Mutations in a minibinder against an archaeal PUA domain-containing protein

A binder at this site had to cover a chemically mixed surface, where nonpolar side chains lay close to arginines, an aspartate and polar amides. Covering such a surface displaces water, and any polar group that loses its water needs another partner. The target was a PUA domain-containing protein from unclassified Candidatus Bathyarchaeota, and the designs were variants of a 73-residue minibinder. All structures were predicted, and every outcome was computed from them rather than measured.

Target sequence: MHKSIRRLSIRKRDRRLLLDRISEALNINAEEKFGSKPKMEIIEIGEEKIYLLNDKPLLASLGDIIFPTLLFKEYMDCLPKVIVDMGAVPHICNGADVMAPGIIDINGEFKEKALVAVIDERNRRPIAIAQALVNSEDAKVARRGKVFKNLHYVGDEIWNIIRTLLR

Starting binder sequence: EEEKRIIRNMMMLILWMLEDVETEEQLQNVIQDLKDSINYFKDPKFKEFFKGKDVDSMNKEQLRALVEEYLAL

Structure prediction before any mutation:
């Protein structure tokens, strides 16, 4: 059984609320970034949602967690960076959480639950969006276990849908 | 089956990296990622497809076309 996929327009009164949620979640001025009255649509995939602002699929959510998609390149530059070794890349691109042994370096300061960009060692390119399970001080000294929860990665269902939307 | 899905995702990552390649150094990094994948994964169809392919001599367009050909199988 395939997940149901629905594409819905957002009502005018809900647009302001969504812009406010995006602003809070990403710590940006969403109105400045996307305009005061952007065209807004939602693609629902089970419990996940993809948000299209002015036809651009730059945001997604899992439950209450709003995060950028990998297509939101300019925002990626603002996130803390977690550099992983090349051996970890296949596992992360299969949905694995980021484990301490796979981490080469962590750039930036963050608290628990913060969003981070997962970067491959060789190409320095974002391959996943993850959520910190511990603050940056603890993450930088962790030697084992899960450190970041994988939210979105190259090849996942969100990725496949957003890549199709741009083609 | 699990390995085949991971291979597909890695090939999609290769294509995505190629979109931003502007320099020979960047191209060589992507070629190395492809070669690492070929050495790492055990799937016979994946390894056979790339057998005899001189990826080191390919330009960006040739490499894109090759990876797209694999994904179309």
């Amino acid at each position: 059984m395939h997940k149901s996929i629905r594409r819905l327009s957002i009502r005018k009164r809900d647009r302001r609320l969504l812009l406010d949620r995006i602003s809070e979640a990403l710590n940006i001025n969403a109105e400045e970034k996307f305009g005061s009255k952007p065209k807004m649509e939602i693609i629902e995939i089970g419990e996940e949602k993809i948000y299209l602002l002015n036809d651009k699929p730059l945001l997604a959510s899992l439950g209450d967690i709003i995060f950028p998609t990998l297509l939101f390149k300019e925002y990626m530059d603002c996130l803390p960076k977690v550099i992983v070794d090349m051996g970890a890349v296949p596992h992360i691109c299969n949905g694995a959480d980021v484990m301490a042994p796979g981490i080469i370096d962590i750039n930036g300061e963050f608290k628990e639950k913060a969003l981070v960009a997962v970067i491959d060692e060789r190409n320095r390119r974002p391959i996943a969006i993850a959520q910190a399970l511990v603050n940056s001080e603890d993450a930088k000294v962790a030697r084992r276990g899960k450190v970041f929860k994988n939210l979105h990665y190259v090849g996942d269902e969100i990725w496949n849908i957003i890549r199709t939307l741009l083609r | 089956e699990e390995e085949k899905r991971i291979i597909r995702n890695m090939m999609m990552l290769i294509l995505w990296m190629l979109e931003d390649v502007e320099t020979e150094e960047q191209l060589q990094n992507v070629i190395q990622d492809l070669k690492d994948s070929i050495n790492y994964f055990k799937d016979p169809k994946f390894k056979e497809f790339f057998k005899g392919k001189d990826v080191d001599s390919m330009n960006k367009e040739q490499l894109r076309a090759l990876v797209e050909e694999y994904l179309a199988l």

In the starting model, the binder's first helix ran from target P90 and N94, past V154, to R125 and R163. Its second helix lay against target R122 and N123. Each step was made on the best variant so far, called the working design, and was compared with it.

Step 1 changed W to I at position 16, and the variant underperformed the starting design in silico by a wide margin. On the first helix, binder W16 had rested against target L70, P126, V154 and W159. With isoleucine, the binder could not be placed on the target with confidence, so no new contacts could be read. The smaller, branched side chain probably could not stand in for the broad indole ring. Tryptophan was retained.

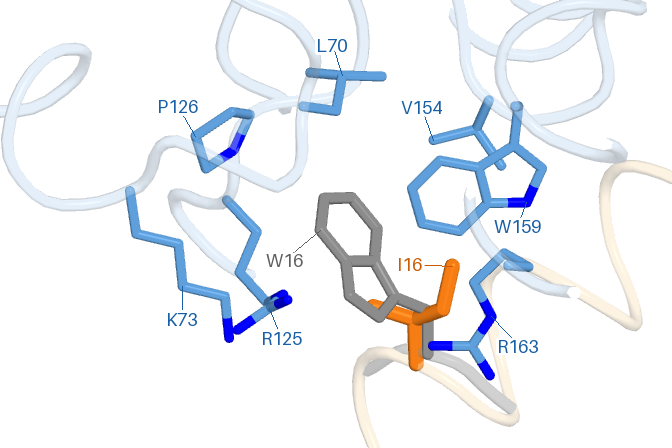
W to I at binder position 16, with the old side chain in gray, the new one in orange and target residues, including L70, P126, V154 and W159, in blue. Dashes in these pictures mark polar contacts in a single prediction; the description keeps to bonds found in a majority of the models.

In step 2, N to D at position 9 was predicted to weaken binding greatly. Binder N9, on the first helix, had touched target C93 and G155 and formed a hydrogen bond to the C93 backbone. Aspartate kept the packing but lost the bond. The two side chains are similar in shape, but a carboxylate cannot donate a hydrogen bond, so the mutation likely left an unpartnered charge against the target. It was discarded.

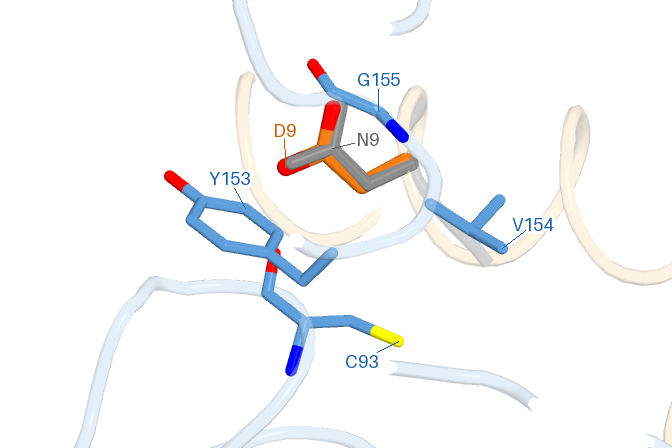
N to D at binder position 9, beside target C93, Y153, V154 and G155.

Step 3, I to M at position 6, outperformed the starting design in silico. Isoleucine at this first-helix position had lain against target P90 and N94. Methionine kept those neighbors and also reached target H91, while binder Y40 gained a hydrogen bond to the same histidine. A longer, more flexible side chain may have followed the surface of this target helix more closely. The M6 variant became the working design.

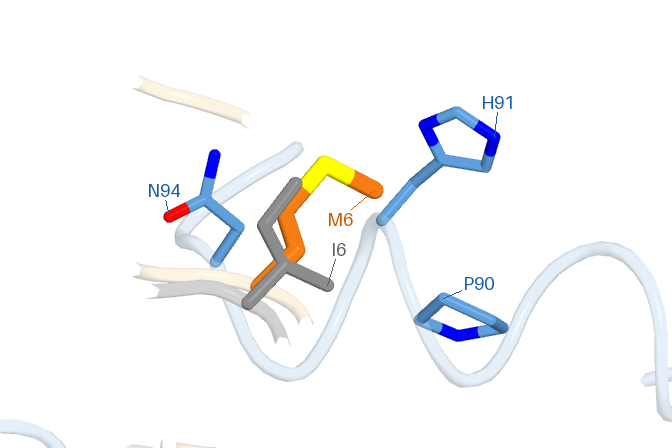
I to M at binder position 6, with target P90, H91 and N94.

Changing N to K at position 29 in step 4 left predicted binding about the same. On the second helix, the old and new side chains both leaned on target R122. A positive charge beside an arginine brought no evident penalty, perhaps because the lysine tip could turn toward water. The working design kept N29.

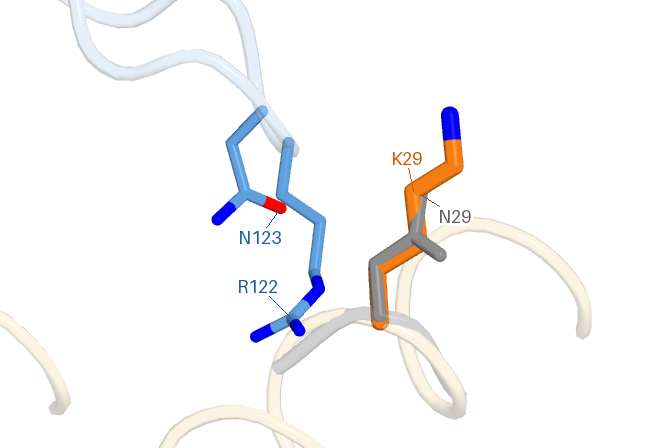
N to K at binder position 29, near target R122 and N123.

Step 5 substituted Y to H at position 40 and performed on a par with the working design in silico. Binder Y40, on the second helix, had been hydrogen-bonded to target H91, whereas histidine found no lasting contact. Elsewhere, packing against target R125 passed from binder W16 to D20. The tyrosine's hydrogen bond therefore appeared dispensable, but the mutation offered no gain and was not kept.

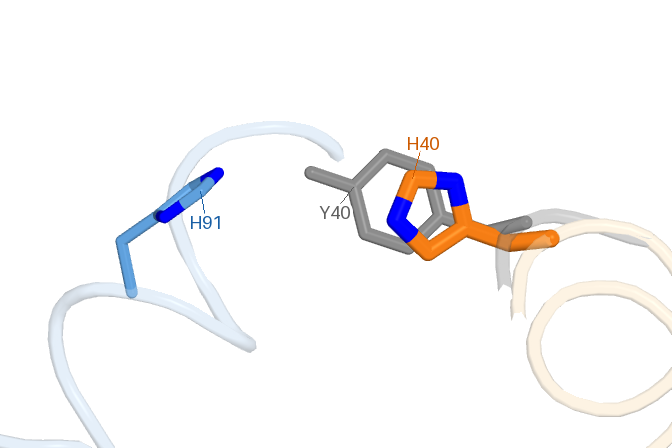
Y to H at binder position 40, shown with target H91.

For step 6, M to A at position 10 made no appreciable difference to predicted binding. The methionine, on the first helix, had covered target V89 and P90, and alanine made no consistent contact. Binder L13 gained contact with target C93, and binder W16 picked up target L71 and a hydrogen bond to the P126 backbone. Meanwhile, binder M6 and N9 lost their packing against target H91 and C93, respectively. Either the methionine contributed little or these shifts offset its removal. M10 stayed.

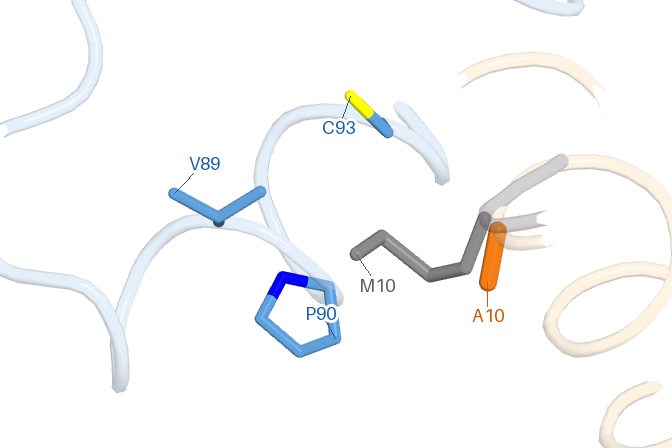
M to A at binder position 10, alongside target V89, P90 and C93.

Step 7, W to D at position 16, was predicted to weaken binding severely. In the working design, the ring had lain against target L70, R125, V154 and W159. Aspartate kept the backbone hydrogen bond to target R125 and formed salt bridges with R125 and R163, but its packing was reduced to W159. Even well-matched charges apparently could not replace the large nonpolar surface of tryptophan, a reading that also fitted the isoleucine result. The mutation was rejected.

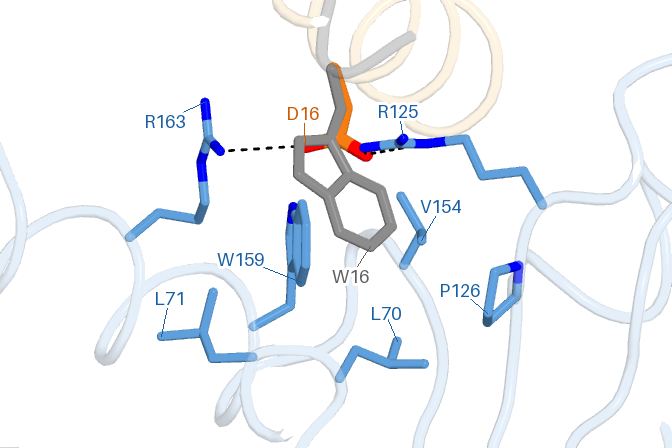
W to D at binder position 16, among target residues including R125, V154, W159 and R163.

Step 8 combined N to D at position 29 with D to E at position 33, and the pair underperformed in silico. Both sat on the second helix, where binder D29 touched target R122 as asparagine had. Binder E33 kept the hydrogen bond to target N123 and reached M86, but it lost the salt bridge to R122 while staying near the negatively charged D120. Binder W16 also lost its packing against target R125. Repulsion without a compensating salt bridge was a plausible cause, although this step could not separate the mutations. Neither was carried forward.

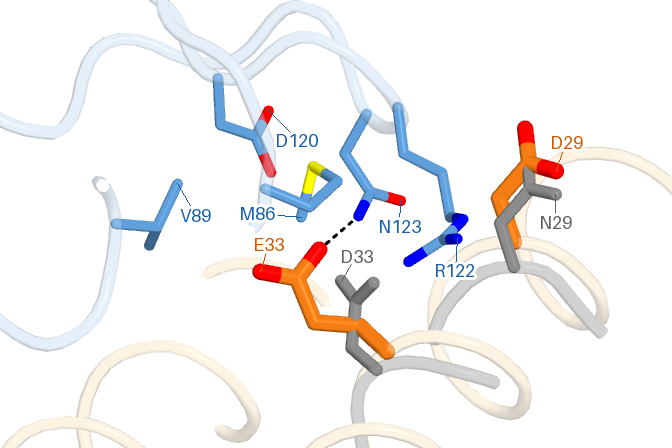
N to D at binder position 29 and D to E at position 33, with target M86, D120, R122 and N123.

In step 9, D to T at position 33 was predicted to strengthen binding. The aspartate had paired with target R122 and bonded to N123, at the price of sitting close to target D120. Threonine formed hydrogen bonds to both R122 and N123 without carrying a charge, which probably relieved the repulsion while keeping these polar partners satisfied. Binder W16 also gained contact with target L71 and a hydrogen bond to the P126 backbone, and binder D20 settled against target R125. T33 joined M6 in the working design.

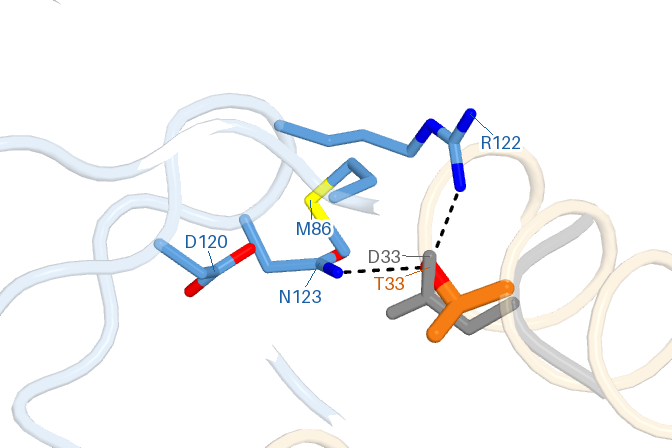
D to T at binder position 33, next to target M86, D120, R122 and N123.

Step 10 made two mutations, E to S at position 1 and D to A at position 20, and outperformed the working design in silico. Neither residue at position 1, at the binder's N terminus, held a steady contact with the target. On the first helix, A20 gave up the aspartate's salt bridges to target K73 and R125 but still lay against R125. Binder M6, N9 and W16 lost packing against target H91, C93 and K73, respectively. These losses did not explain the improvement, and neither mutation could be credited alone. Both were carried forward.

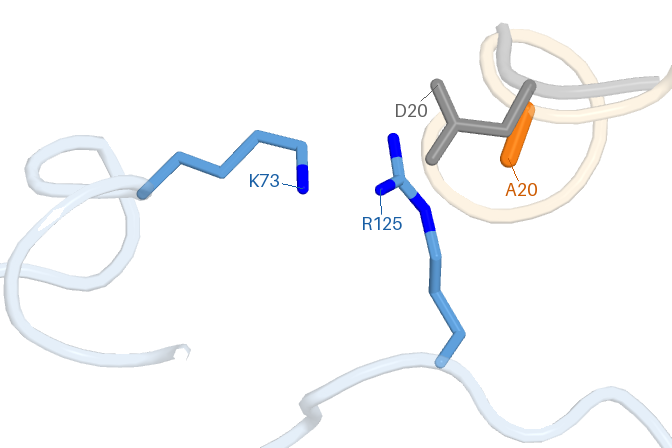
D to A at binder position 20, with target K73 and R125.

Step 11 applied N to D at position 29 by itself, with essentially no change in predicted binding. Aspartate rested against target R122 just as asparagine had, and N29 was retained. The position had now tolerated either charge. That pointed to E33 as the likelier source of the loss in step 8, although the working design had changed in between.

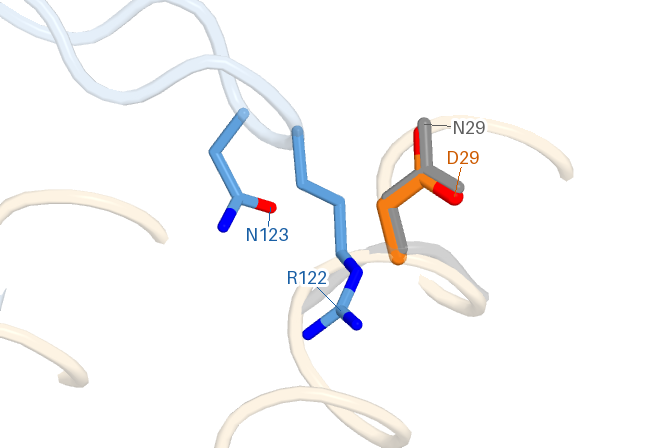
N to D at binder position 29, beside target R122 and N123.

With E to Q at position 19, step 12 roughly matched the working design in silico. Binder E19, on the first helix, had formed a salt bridge with target R163. Glutamine only grazed target R125, and binder W16 lost its contact with target R163. The salt bridge seemed to add little, as is common for ion pairs that compete with water. The working design was left as it was.

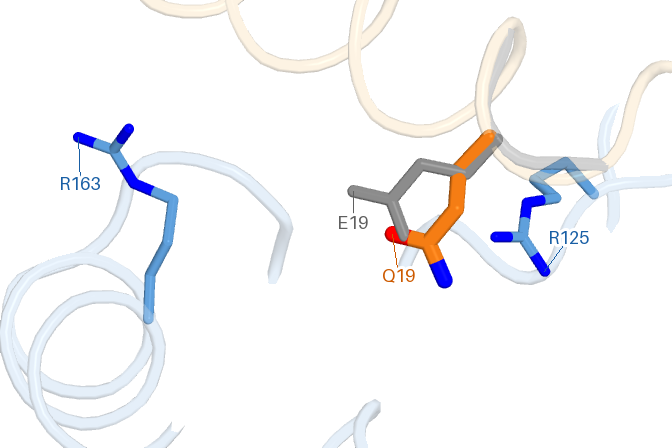
E to Q at binder position 19, near target R125 and R163.

Step 13 changed M to R at position 10 and underperformed heavily in silico. Where methionine had packed against target V89 and P90, arginine merely brushed them and M86. Binder M6 came away from target P90, and binder M17 from target R125. New contacts, from binder L13 to target C93 and a salt bridge from binder E19 to target R125, did not compensate. Since alanine had been tolerated, the likely trouble was a bulky charged group beside a nonpolar patch, more than the absence of methionine. The mutation was dropped.

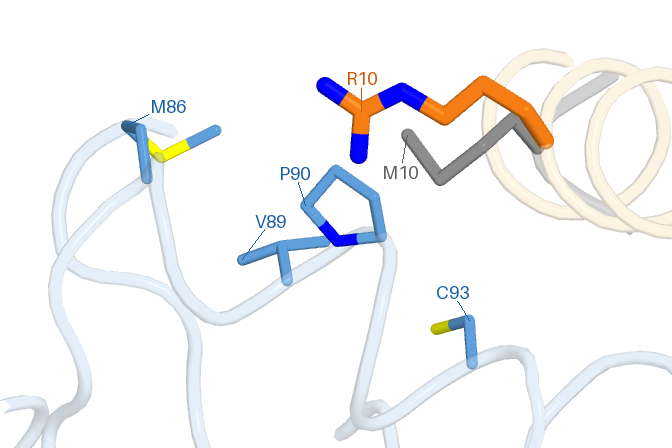
M to R at binder position 10, with target M86, V89, P90 and C93.

In step 14, E to H at position 2 left predicted binding at about the same level. Near the start of the first helix, histidine formed a hydrogen bond to target N94 as glutamate had. An asparagine amide can both donate and accept hydrogen bonds, which may be why either partner served. E2 remained.

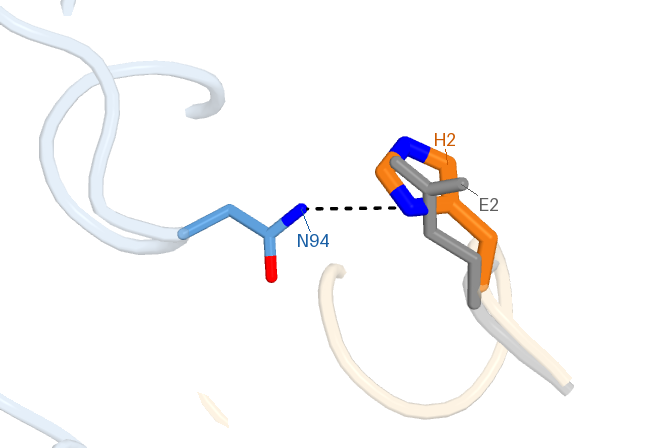
E to H at binder position 2, shown with target N94.

Step 15, M to V at position 12, neither outperformed nor underperformed the working design to any clear degree in silico. The methionine had extended from the first helix to target N160, while the shorter valine met the adjacent W159 instead. The exchange appeared to be an even one, and M12 was kept.

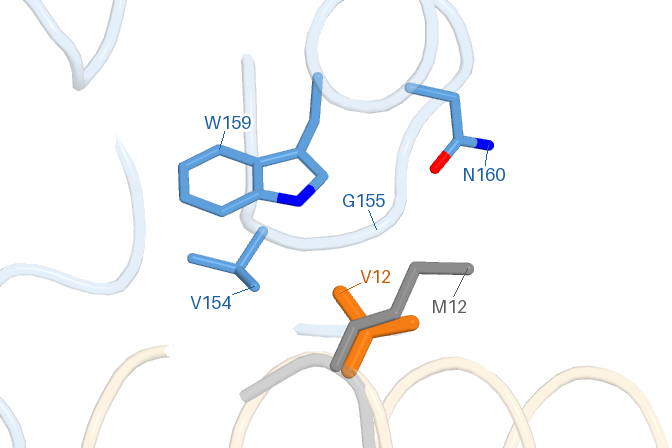
M to V at binder position 12, alongside target V154, G155, W159 and N160.

The mutation in step 16, M to L at position 17, had little effect on predicted binding. Binder M17, on the first helix, had lain along target D120, N123 and R125, and leucine kept all but D120. Binder W16 traded contact with target R163 for L70. Another nonpolar side chain of similar size seemed able to cover this target loop about as well. The working design retained methionine.

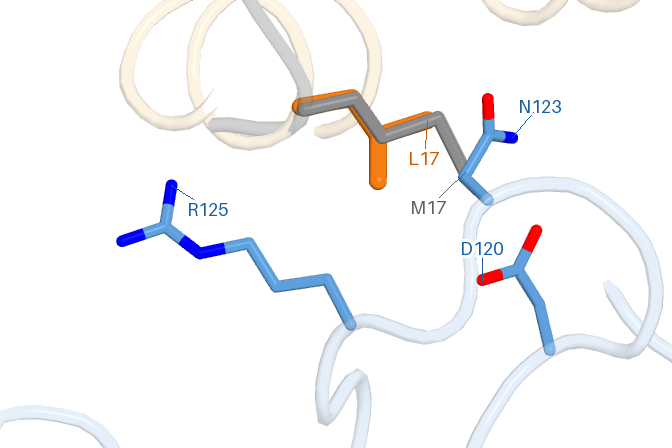
M to L at binder position 17, next to target D120, N123 and R125.

Step 17 changed D to I at position 36, which was predicted to weaken binding. On the second helix, binder D36 had formed a salt bridge with target R122. Isoleucine scarcely reached that arginine, and binder T33 lost its hydrogen bond to it as well. Added packing of binder M6 against target H91, and of binder N9 and L13 against target C93, did not make up the difference. The aspartate may have both balanced the arginine's charge and held it in place for the threonine. D36 stayed.

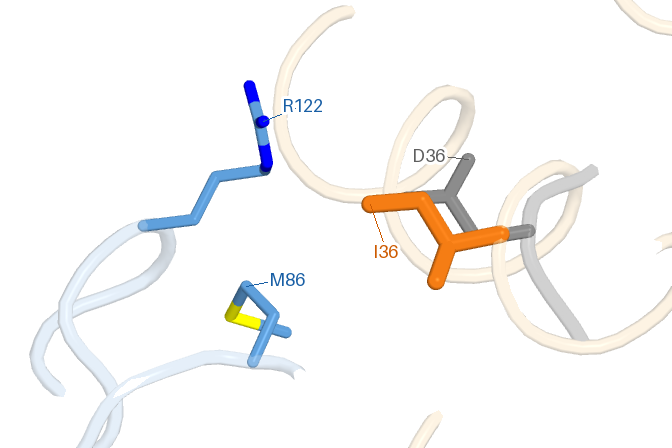
D to I at binder position 36, with target M86 and R122.

In step 18, M to E at position 10 underperformed in silico. Glutamate made only glancing contact with target V89 and P90, which methionine had covered. Binder L13 gained contact with target C93, while binder M17 lost target R125. The loss was less severe than with arginine, but together with the neutral alanine result it suggested that this patch tolerated a gap better than a charge of either sign. The mutation was not adopted.

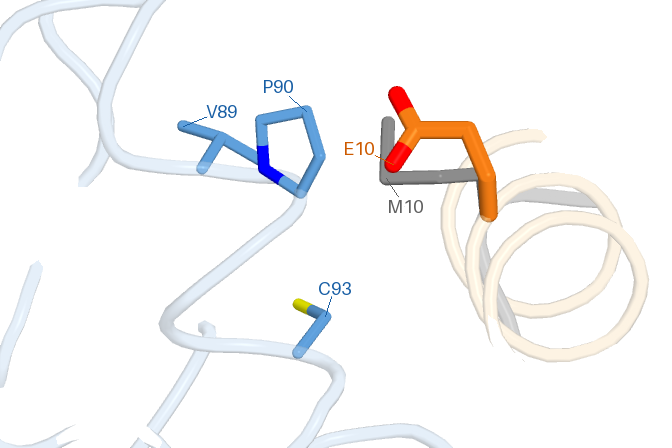
M to E at binder position 10, beside target V89, P90 and C93.

Step 19 paired W to K at position 16 with Y to W at position 40, and the combination was predicted to weaken binding. Binder K16 still touched target V154 and W159, but it lost the tryptophan's other packing and its hydrogen bonds, and it put a positive charge near target R125. Binder W40 lay against target H91 without the tyrosine's hydrogen bond. Binder M12 lost contact with target N160 and binder E19 lost its salt bridge to target R163, while binder N9 regained packing against target C93. Earlier results made position 16 the likelier cause, but the two mutations were not separated. Neither was kept.

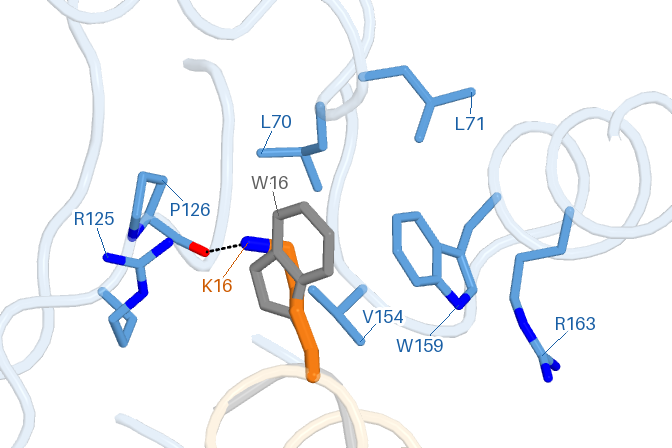
W to K at binder position 16, among target residues including L71, R125, P126, V154 and W159.

The best design overall was the working design from step 10, which far outperformed the start in silico and had a confidently predicted interface. It carried E to S at position 1, I to M at position 6, D to A at position 20 and D to T at position 33.

Final binder sequence: SEEKRMIRNMMMLILWMLEAVETEEQLQNVIQTLKDSINYFKDPKFKEFFKGKDVDSMNKEQLRALVEEYLAL

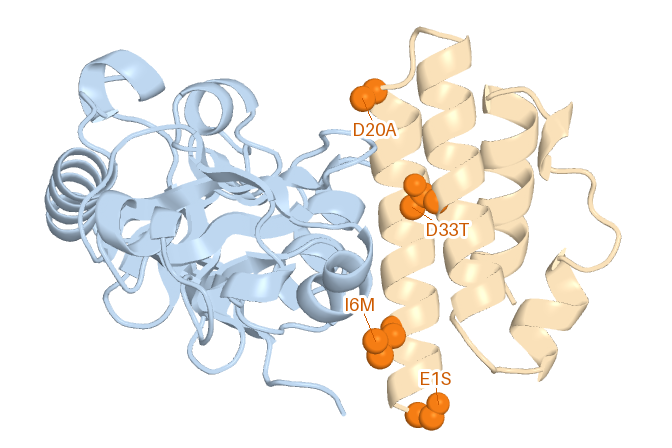
The whole final complex, with the target in pale blue, the binder in pale orange and the side chains that differ from the start as orange spheres.

Against this target, the predictions favored a first helix anchored by binder W16 and N9. Position 16 called for the broad ring of tryptophan, spread over target V154, W159 and their neighbors and hydrogen-bonded to the P126 backbone. Position 9 called for a neutral amide able to bond to the backbone of target C93. Methionine was preferred to isoleucine at position 6, against target P90 and N94, and position 10 did best uncharged, as either methionine or alanine. On the second helix, the predictions favored a neutral hydrogen-bonding threonine at position 33 and an aspartate at position 36 to pair with target R122. Binder S1 and A20 were supported only as a pair, while positions 2, 12, 17, 19, 29 and 40 tolerated the single mutations tried. The changes to avoid, as modelled, were a smaller or charged residue at position 16, a carboxylate at position 9, either charge at position 10, an acid at position 33 beside target D120, and a nonpolar replacement for binder D36.